# Tuning a nanobody against a Thermoprotei transcriptional regulator

The target is a transcriptional regulator from the archaeal class Thermoprotei, possibly just one domain of it. Its site combines loops with neighboring stretches of helix and strand. Every structure and binding effect here comes from computation, not measurement.

Target sequence: MGLVSSLSDKVAEVLSSKTRVKILKLLCEHGSLNISAIVRLTKLNHKVVKKGLQYLIEQGVIYEISLGRVKTYRLNPANPVARVIYELFTS

Starting nanobody: EVQLVESGGGQVETGGSLRLSCQASGSPLSRYYAAWFRQRPGKEREFVATIDADGSLTTYGSSVKGRFTISRDNAKSTVYLQMNSLKPEDTAVYYCYAVWGTDESWGQGTQVTVSS

Predicted complex (target, then binder):
Amino acid sequence: MGLVSSLSDKVAEVLSSKTRVKILKLLCEHGSLNISAIVRLTKLNHKVVKKGLQYLIEQGVIYEISLGRVKTYRLNPANPVARVIYELFTS
Amino acid sequence: EVQLVESGGGQVETGGSLRLSCQASGSPLSRYYAAWFRQRPGKEREFVATIDADGSLTTYGSSVKGRFTISRDNAKSTVYLQMNSLKPEDTAVYYCYAVWGTDESWGQGTQVTVSS
């Protein structure tokens, strides 16, 4: 009998999407990227990438930084779920 | 932008305990994911502990797990790090860090020195 909504359960849910895994691996490798770069590097369509980013932002796993008109995305180093994912993809 | 101020650092003997506090102002702390990082002499800043906005999830660095506890009191706009069973290797400047949306902030750091 285990606890509901454990850290591992939340990590598994975040990683259950191929799109989200691709985005997260790129952000771990590059630090931060704008949506055009993510689309180009994942070779996924823009709408799919945008939905993946929206989910990750809603879960607090990544956050958006605006520099003028440019928006970039990076992992949230203070989110326990994001920390686990970061360690996984950079080990 | 949230402002973070650490306190509670100092000198303590091996095996001792310290409790660090990080007081937030300028924005409600309850919106923020929070973390402690540290920088040991001659080393780069490293992860110590994280806590989500409502305090329900935490993660710890392997070298501190079981000895350190991160917690928060959102009513007091404060994040804590309880450090027990301290070792000389825990000697470092400890930094509070918080993120919400586009707002991220670091504290100035507080020195912890563990003597043998």
């Amino acid at each position: 009998m285990g606890l509901v909504s454990s850290l591992s359960d939340k990590v598994a849910e975040v990683l259950s999407s191929k799109t989200r895994v691709k985005i997260l691996k790129l952000l771990c490798e590059h630090g931060s990227l704008n949506i055009s770069a993510i689309v180009r590097l994942t070779k996924l369509n823009h709408k799919v990438v945008k939905k993946g980013l929206q989910y990750l932002i809603e879960q607090g796993v990544i956050y958006e930084i605006s520099l003028g008109r440019v928006k970039t995305y990076r992992l949230n180093p203070a989110n326990p779920v994001a920390r686990v994912i970061y360690e996984l993809f950079t080990s | 932008e949230v402002q973070l101020v650490e306190s509670g650092g100092g000198q303590v003997e091996t095996g001792g305990s310290l409790r660090l506090s990080c007081q937030a102002s300028g924005s409600p702390l309850s919106r923020y994911y929070a973390a402690w990082f540290r920088q040991r002499p001659g080393k780069e800043r490293e992860f110590v502990a994280t806590i989500d906005a409502d305090g329900s999830l935490t993660t710890y660095g392997s070298s501190v797990k079981g000895r350190f506890t991160i917690s928060r009191d959102n009513a007091k706009s404060t994040v804590y790090l309880q450090m027990n069973s301290l070792k000389p290797e825990d000697t470092a400047v400890y930094y509070c860090y918080a993120v919400w949306g586009t707002d991220e902030s670091w504290g100035q750091g507080t020195q912890v020195t563990v003597s043998s």

Numbering is sequential along each chain, not by an antibody scheme. Initially, the nanobody's CDR1 and CDR2 loops gather around target A78, N79 and P80, while CDR3 reaches target Y63. Each step mutates the template, meaning the best design so far, and is judged against it.

## Step 1: L57->I

Does L57->I in CDR2 make the nanobody stickier?

Prediction: No, far less sticky.

Leucine rests against target L7, K10 and P80, whereas isoleucine yields no reliable model of the complex. Both are hydrophobic, so the likely problem is isoleucine's branching close to the backbone.

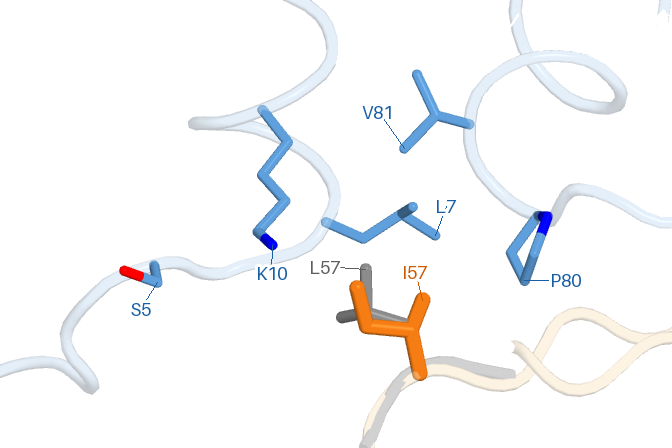
L57->I overlaid on the template's pose near target L7, K10 and P80, with the old side chain gray, the new one orange and target residues blue. Each close-up shows one of several predicted models, with close polar atoms joined by dashes; the text goes by what most predictions agree on, which may be fewer bonds.

## Step 2: D52->K

Does D52->K in CDR2 make a better or a worse binder?

Prediction: A much worse binder.

Aspartate lies against target P80. With lysine, longer and oppositely charged, no convincing binding arrangement emerges. Either length or charge could be responsible.

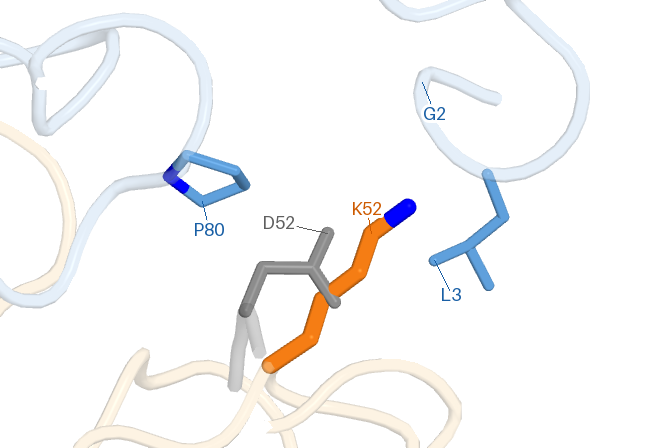
D52->K with target G2, L3 and P80.

## Step 3: G101->R

Does G101->R in CDR3 reduce affinity?

Prediction: No, affinity seems to increase.

Both residues only graze target Y63 and E64, so the contacts don't explain the gain. Arginine's positive charge might attract E64 from a distance. R101 joins the template.

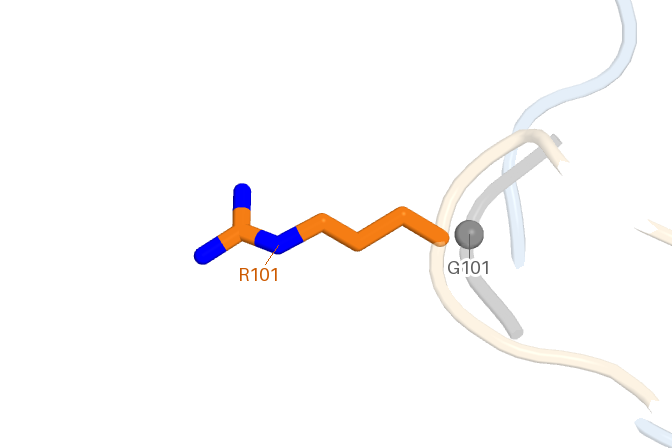
G101->R, with no target residue close enough to draw.

## Step 4: Y33->D

Judge Y33->D in CDR1: does binding drop?

Prediction: No, it climbs sharply.

Tyrosine hydrogen-bonds to target N79 and the Q59 backbone, and touches G60, A78 and N79. Aspartate gives up Q59 and G60, keeps the rest, and adds a hydrogen bond to target N76. Nanobody V99 also gains contact with A78. A short carboxylate appears well suited to accepting hydrogen bonds from these asparagine amides. D33 is carried forward.

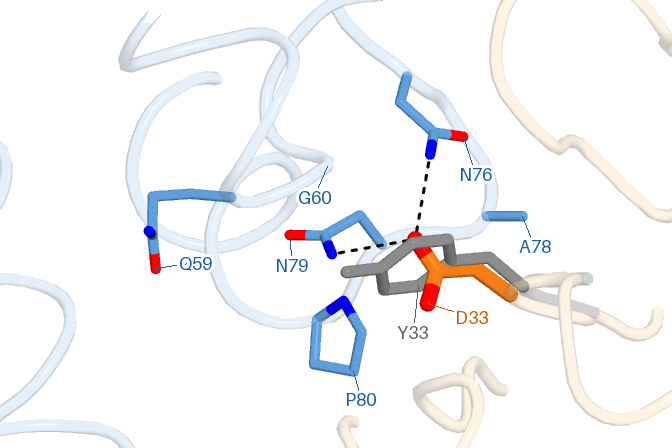
Y33->D with target Q59, G60, N76, A78 and N79.

## Step 5: D33->T

Does D33->T lower the nanobody's affinity?

Prediction: Yes, it lowers it greatly.

Aspartate's hydrogen bonds to target N76 and N79 give way to a complex that cannot be modelled reliably. Threonine is small and polar too, but its hydroxyl probably cannot reach as the carboxylate does.

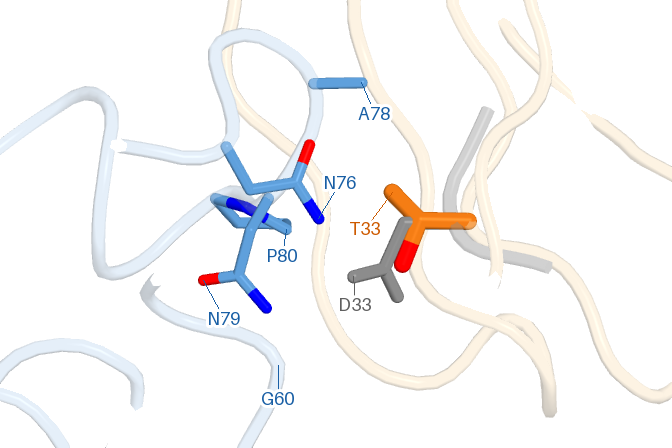
D33->T with target N76, A78 and N79.

## Step 6: D33->L

Should D33->L strengthen or weaken binding?

Prediction: It should weaken it severely.

Leucine resembles aspartate in outline, but its side chain cannot hydrogen-bond to target N76 or N79, and no dependable pose results. Tyrosine and aspartate both bond to N79, suggesting that this position needs well-placed polar atoms.

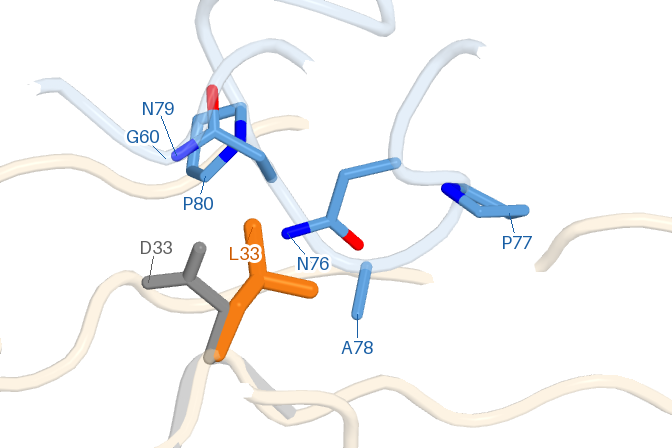
D33->L overlaid on the template's pose near target N76, A78 and N79.

## Step 7: L57->H

Does L57->H make the nanobody stickier?

Prediction: No, about equally sticky.

Leucine here touches target L7 and P80. Histidine keeps these, adds S6 and K10, and hydrogen-bonds to the S5 and L7 backbone, while nanobody V99 loses contact with target A78. The new bonds may merely repay the cost of shedding water. The template keeps leucine.

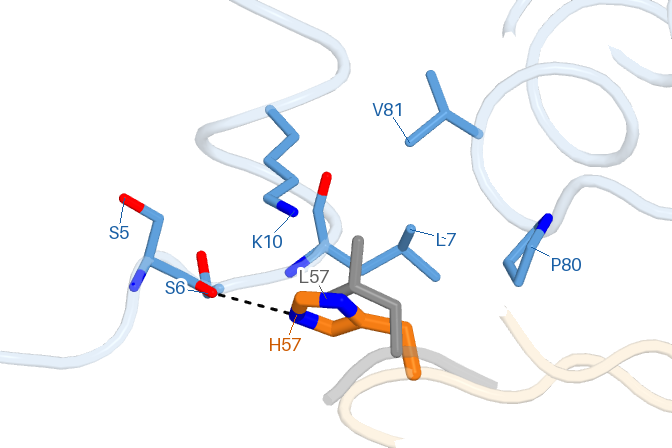
L57->H with target S5, S6, L7, K10 and P80.

## Step 8: E104->D

Does E104->D in CDR3 make a better or a worse binder?

Prediction: Neither; it stays comparable.

Both acids touch and hydrogen-bond to target Y63, so either length seems to serve. Nanobody Y97 gains its own hydrogen bond to Y63 without clear benefit, and E104 stays.

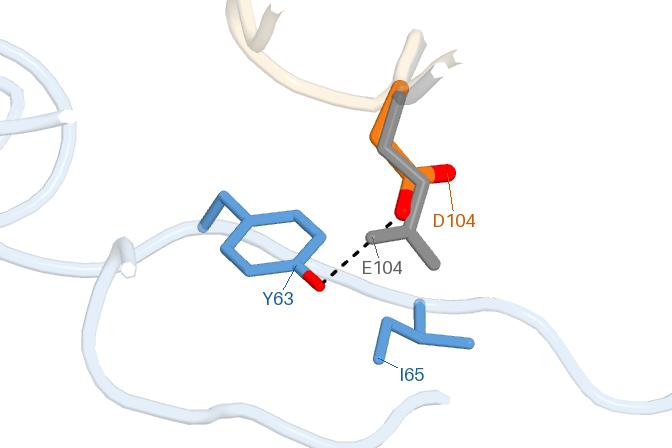
E104->D with target Y63 and I65.

## Step 9: I51->F

Does I51->F in CDR2 reduce affinity?

Prediction: Yes, affinity seems to decrease steeply.

Both residues scarcely reach target A78 and P80, and nanobody L57 even gains contact with target K10, leaving the loss unexplained by contacts. Position 51 usually faces a nanobody's core, where a bulky ring could distort CDR2.

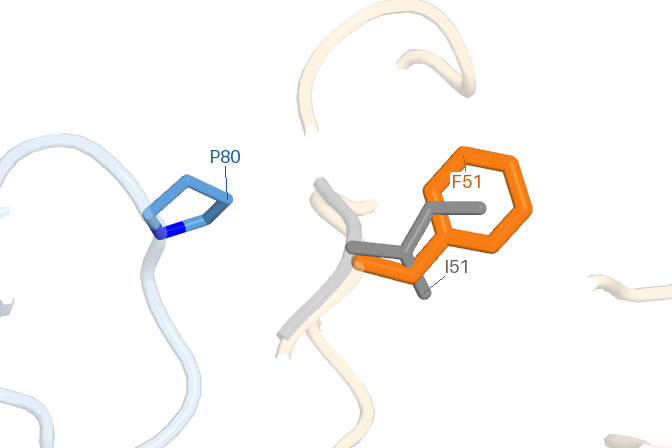
I51->F with target P80.

## Step 10: V99->N

Judge V99->N in CDR3: does binding drop?

Prediction: No, it climbs.

Valine touches target Y63, N76 and A78, while asparagine keeps only Y63 and N76. No new hydrogen bond to the target accounts for the improvement, though a neutral amide may suit these polar neighbors better. N99 enters the template.

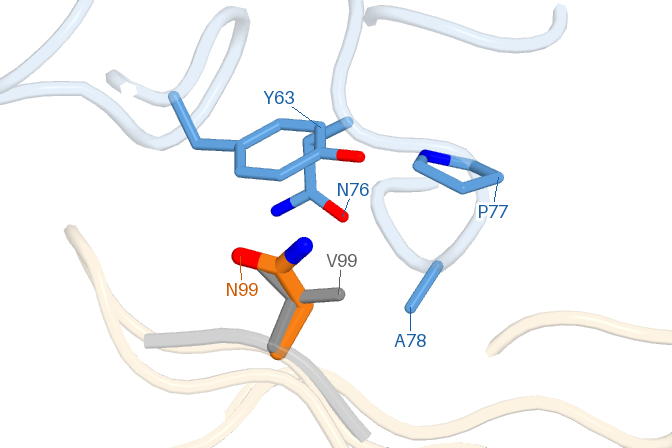
V99->N with target Y63, N76 and A78.

## Step 11: D33->T

With N99 in place, does D33->T lower affinity?

Prediction: Yes, it lowers it greatly.

Again, replacing the aspartate that bonds to target N76 and N79 leaves no trustworthy pose. The nearby N99 apparently cannot compensate.

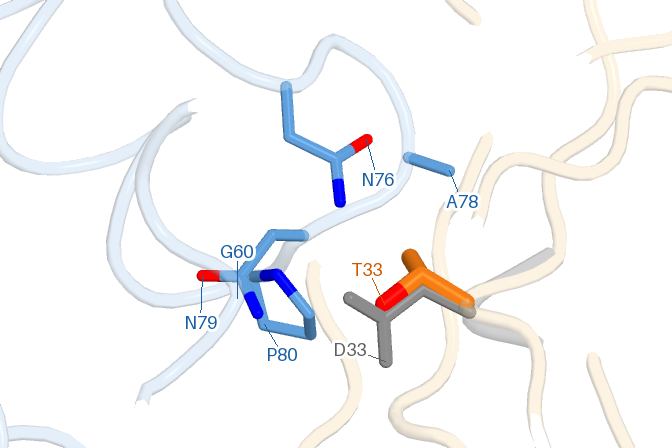
D33->T overlaid on the template's pose near target N76, A78 and N79.

## Step 12: N99->D

Should N99->D strengthen or weaken binding?

Prediction: It should weaken it severely.

Asparagine sits against target Y63 and N76; with aspartate, the nanobody finds no convincing placement. Their shapes nearly match and neutral valine is tolerated, which points to charge, perhaps repulsion from the nanobody's own D33 and E104.

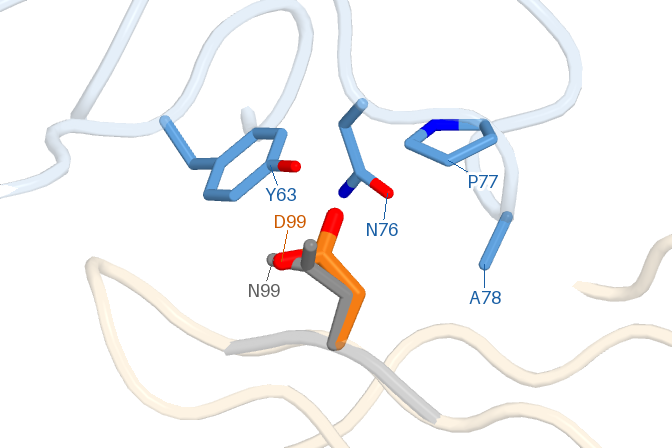
N99->D overlaid on the template's pose near target Y63 and N76.

## Step 13: N99->F

Does N99->F make the nanobody stickier?

Prediction: No, far less sticky.

Phenylalanine still touches target Y63 and N76, but nanobody E104 loses both its packing and its hydrogen bond with Y63. The large ring plausibly crowds out that interaction.

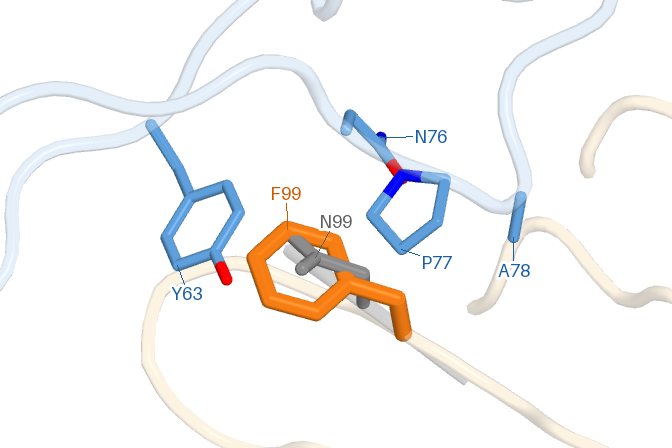
N99->F with target Y63 and N76.

## Step 14: A34->P

Does A34->P in CDR1 make a better or a worse binder?

Prediction: A much worse binder.

Alanine only brushes target A78, yet proline leaves no credible pose. Proline restricts the backbone and lacks an amide hydrogen, so it may disrupt the strand that positions nanobody D33 and A35.

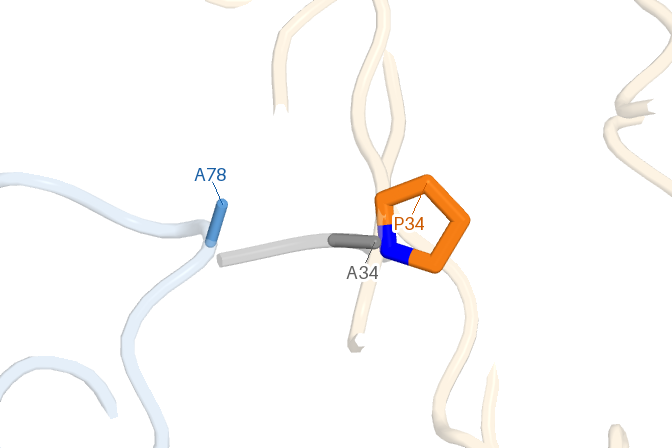
A34->P with target A78.

## Step 15: L57->D

Does L57->D reduce affinity?

Prediction: Yes, affinity seems to decrease steeply.

Leucine now contacts target S6, L7 and P80, while aspartate gives no reliable complex. Since histidine is tolerated, polarity alone is an unlikely cause. A short, charged side chain probably covers this largely hydrophobic patch poorly.

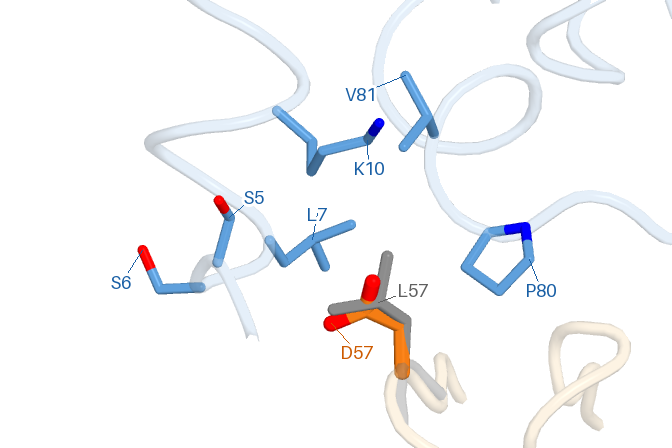
L57->D overlaid on the template's pose near target S6, L7 and P80.

## Step 16: R101->P

Judge R101->P in CDR3: does binding drop?

Prediction: Yes, it drops.

Arginine only skims target I57, Y63 and E64. Proline packs against target I57 and forms a backbone-to-backbone hydrogen bond with E64, so added contact doesn't explain the decline. Lost positive charge or a stiffened loop might outweigh it. R101 stays.

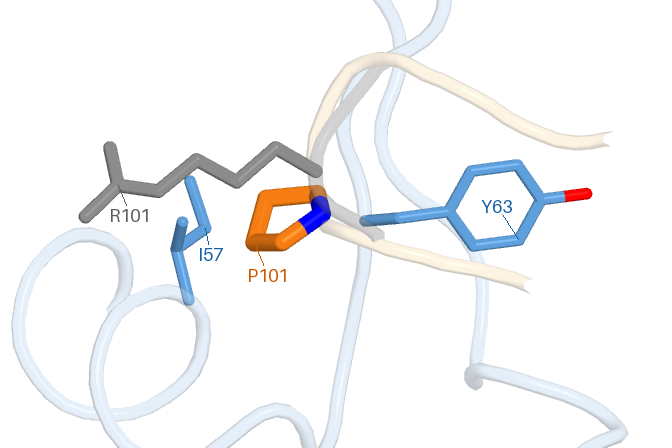
R101->P with target I57 and Y63.

## What this target wants

The best design is the step 10 template, carrying Y33->D/V99->N/G101->R. It is predicted to bind far better than the starting nanobody, with a confidently modelled interface.

Final sequence: EVQLVESGGGQVETGGSLRLSCQASGSPLSRYDAAWFRQRPGKEREFVATIDADGSLTTYGSSVKGRFTISRDNAKSTVYLQMNSLKPEDTAVYYCYANWRTDESWGQGTQVTVSS

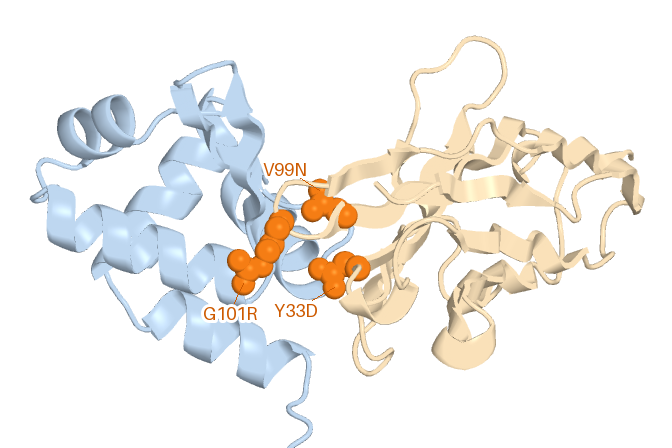
The whole final complex, with the target pale blue, the nanobody pale orange and side chains that differ from the start as orange spheres.

The predictions favor aspartate at nanobody position 33, hydrogen-bonding to target N76 and N79. Around target Y63, they favor a compact, neutral residue at 99, preferably asparagine, and either acid at 104. Position 57 takes leucine or histidine against target L7 and P80, and arginine is preferred at 101 despite little direct contact.

Nanobody A35, T50, D52, T59 and Y97 cover the target's P77, A78 and P80, framework F47 meets R83, and T102 meets E64. Of these positions, only 52 is tested.

The predictions disfavor threonine or leucine at 33, lysine at 52, isoleucine or aspartate at 57, and aspartate or phenylalanine at 99. They also warn against phenylalanine at 51 and proline at 34 or 101, all positions where the template hardly meets the target.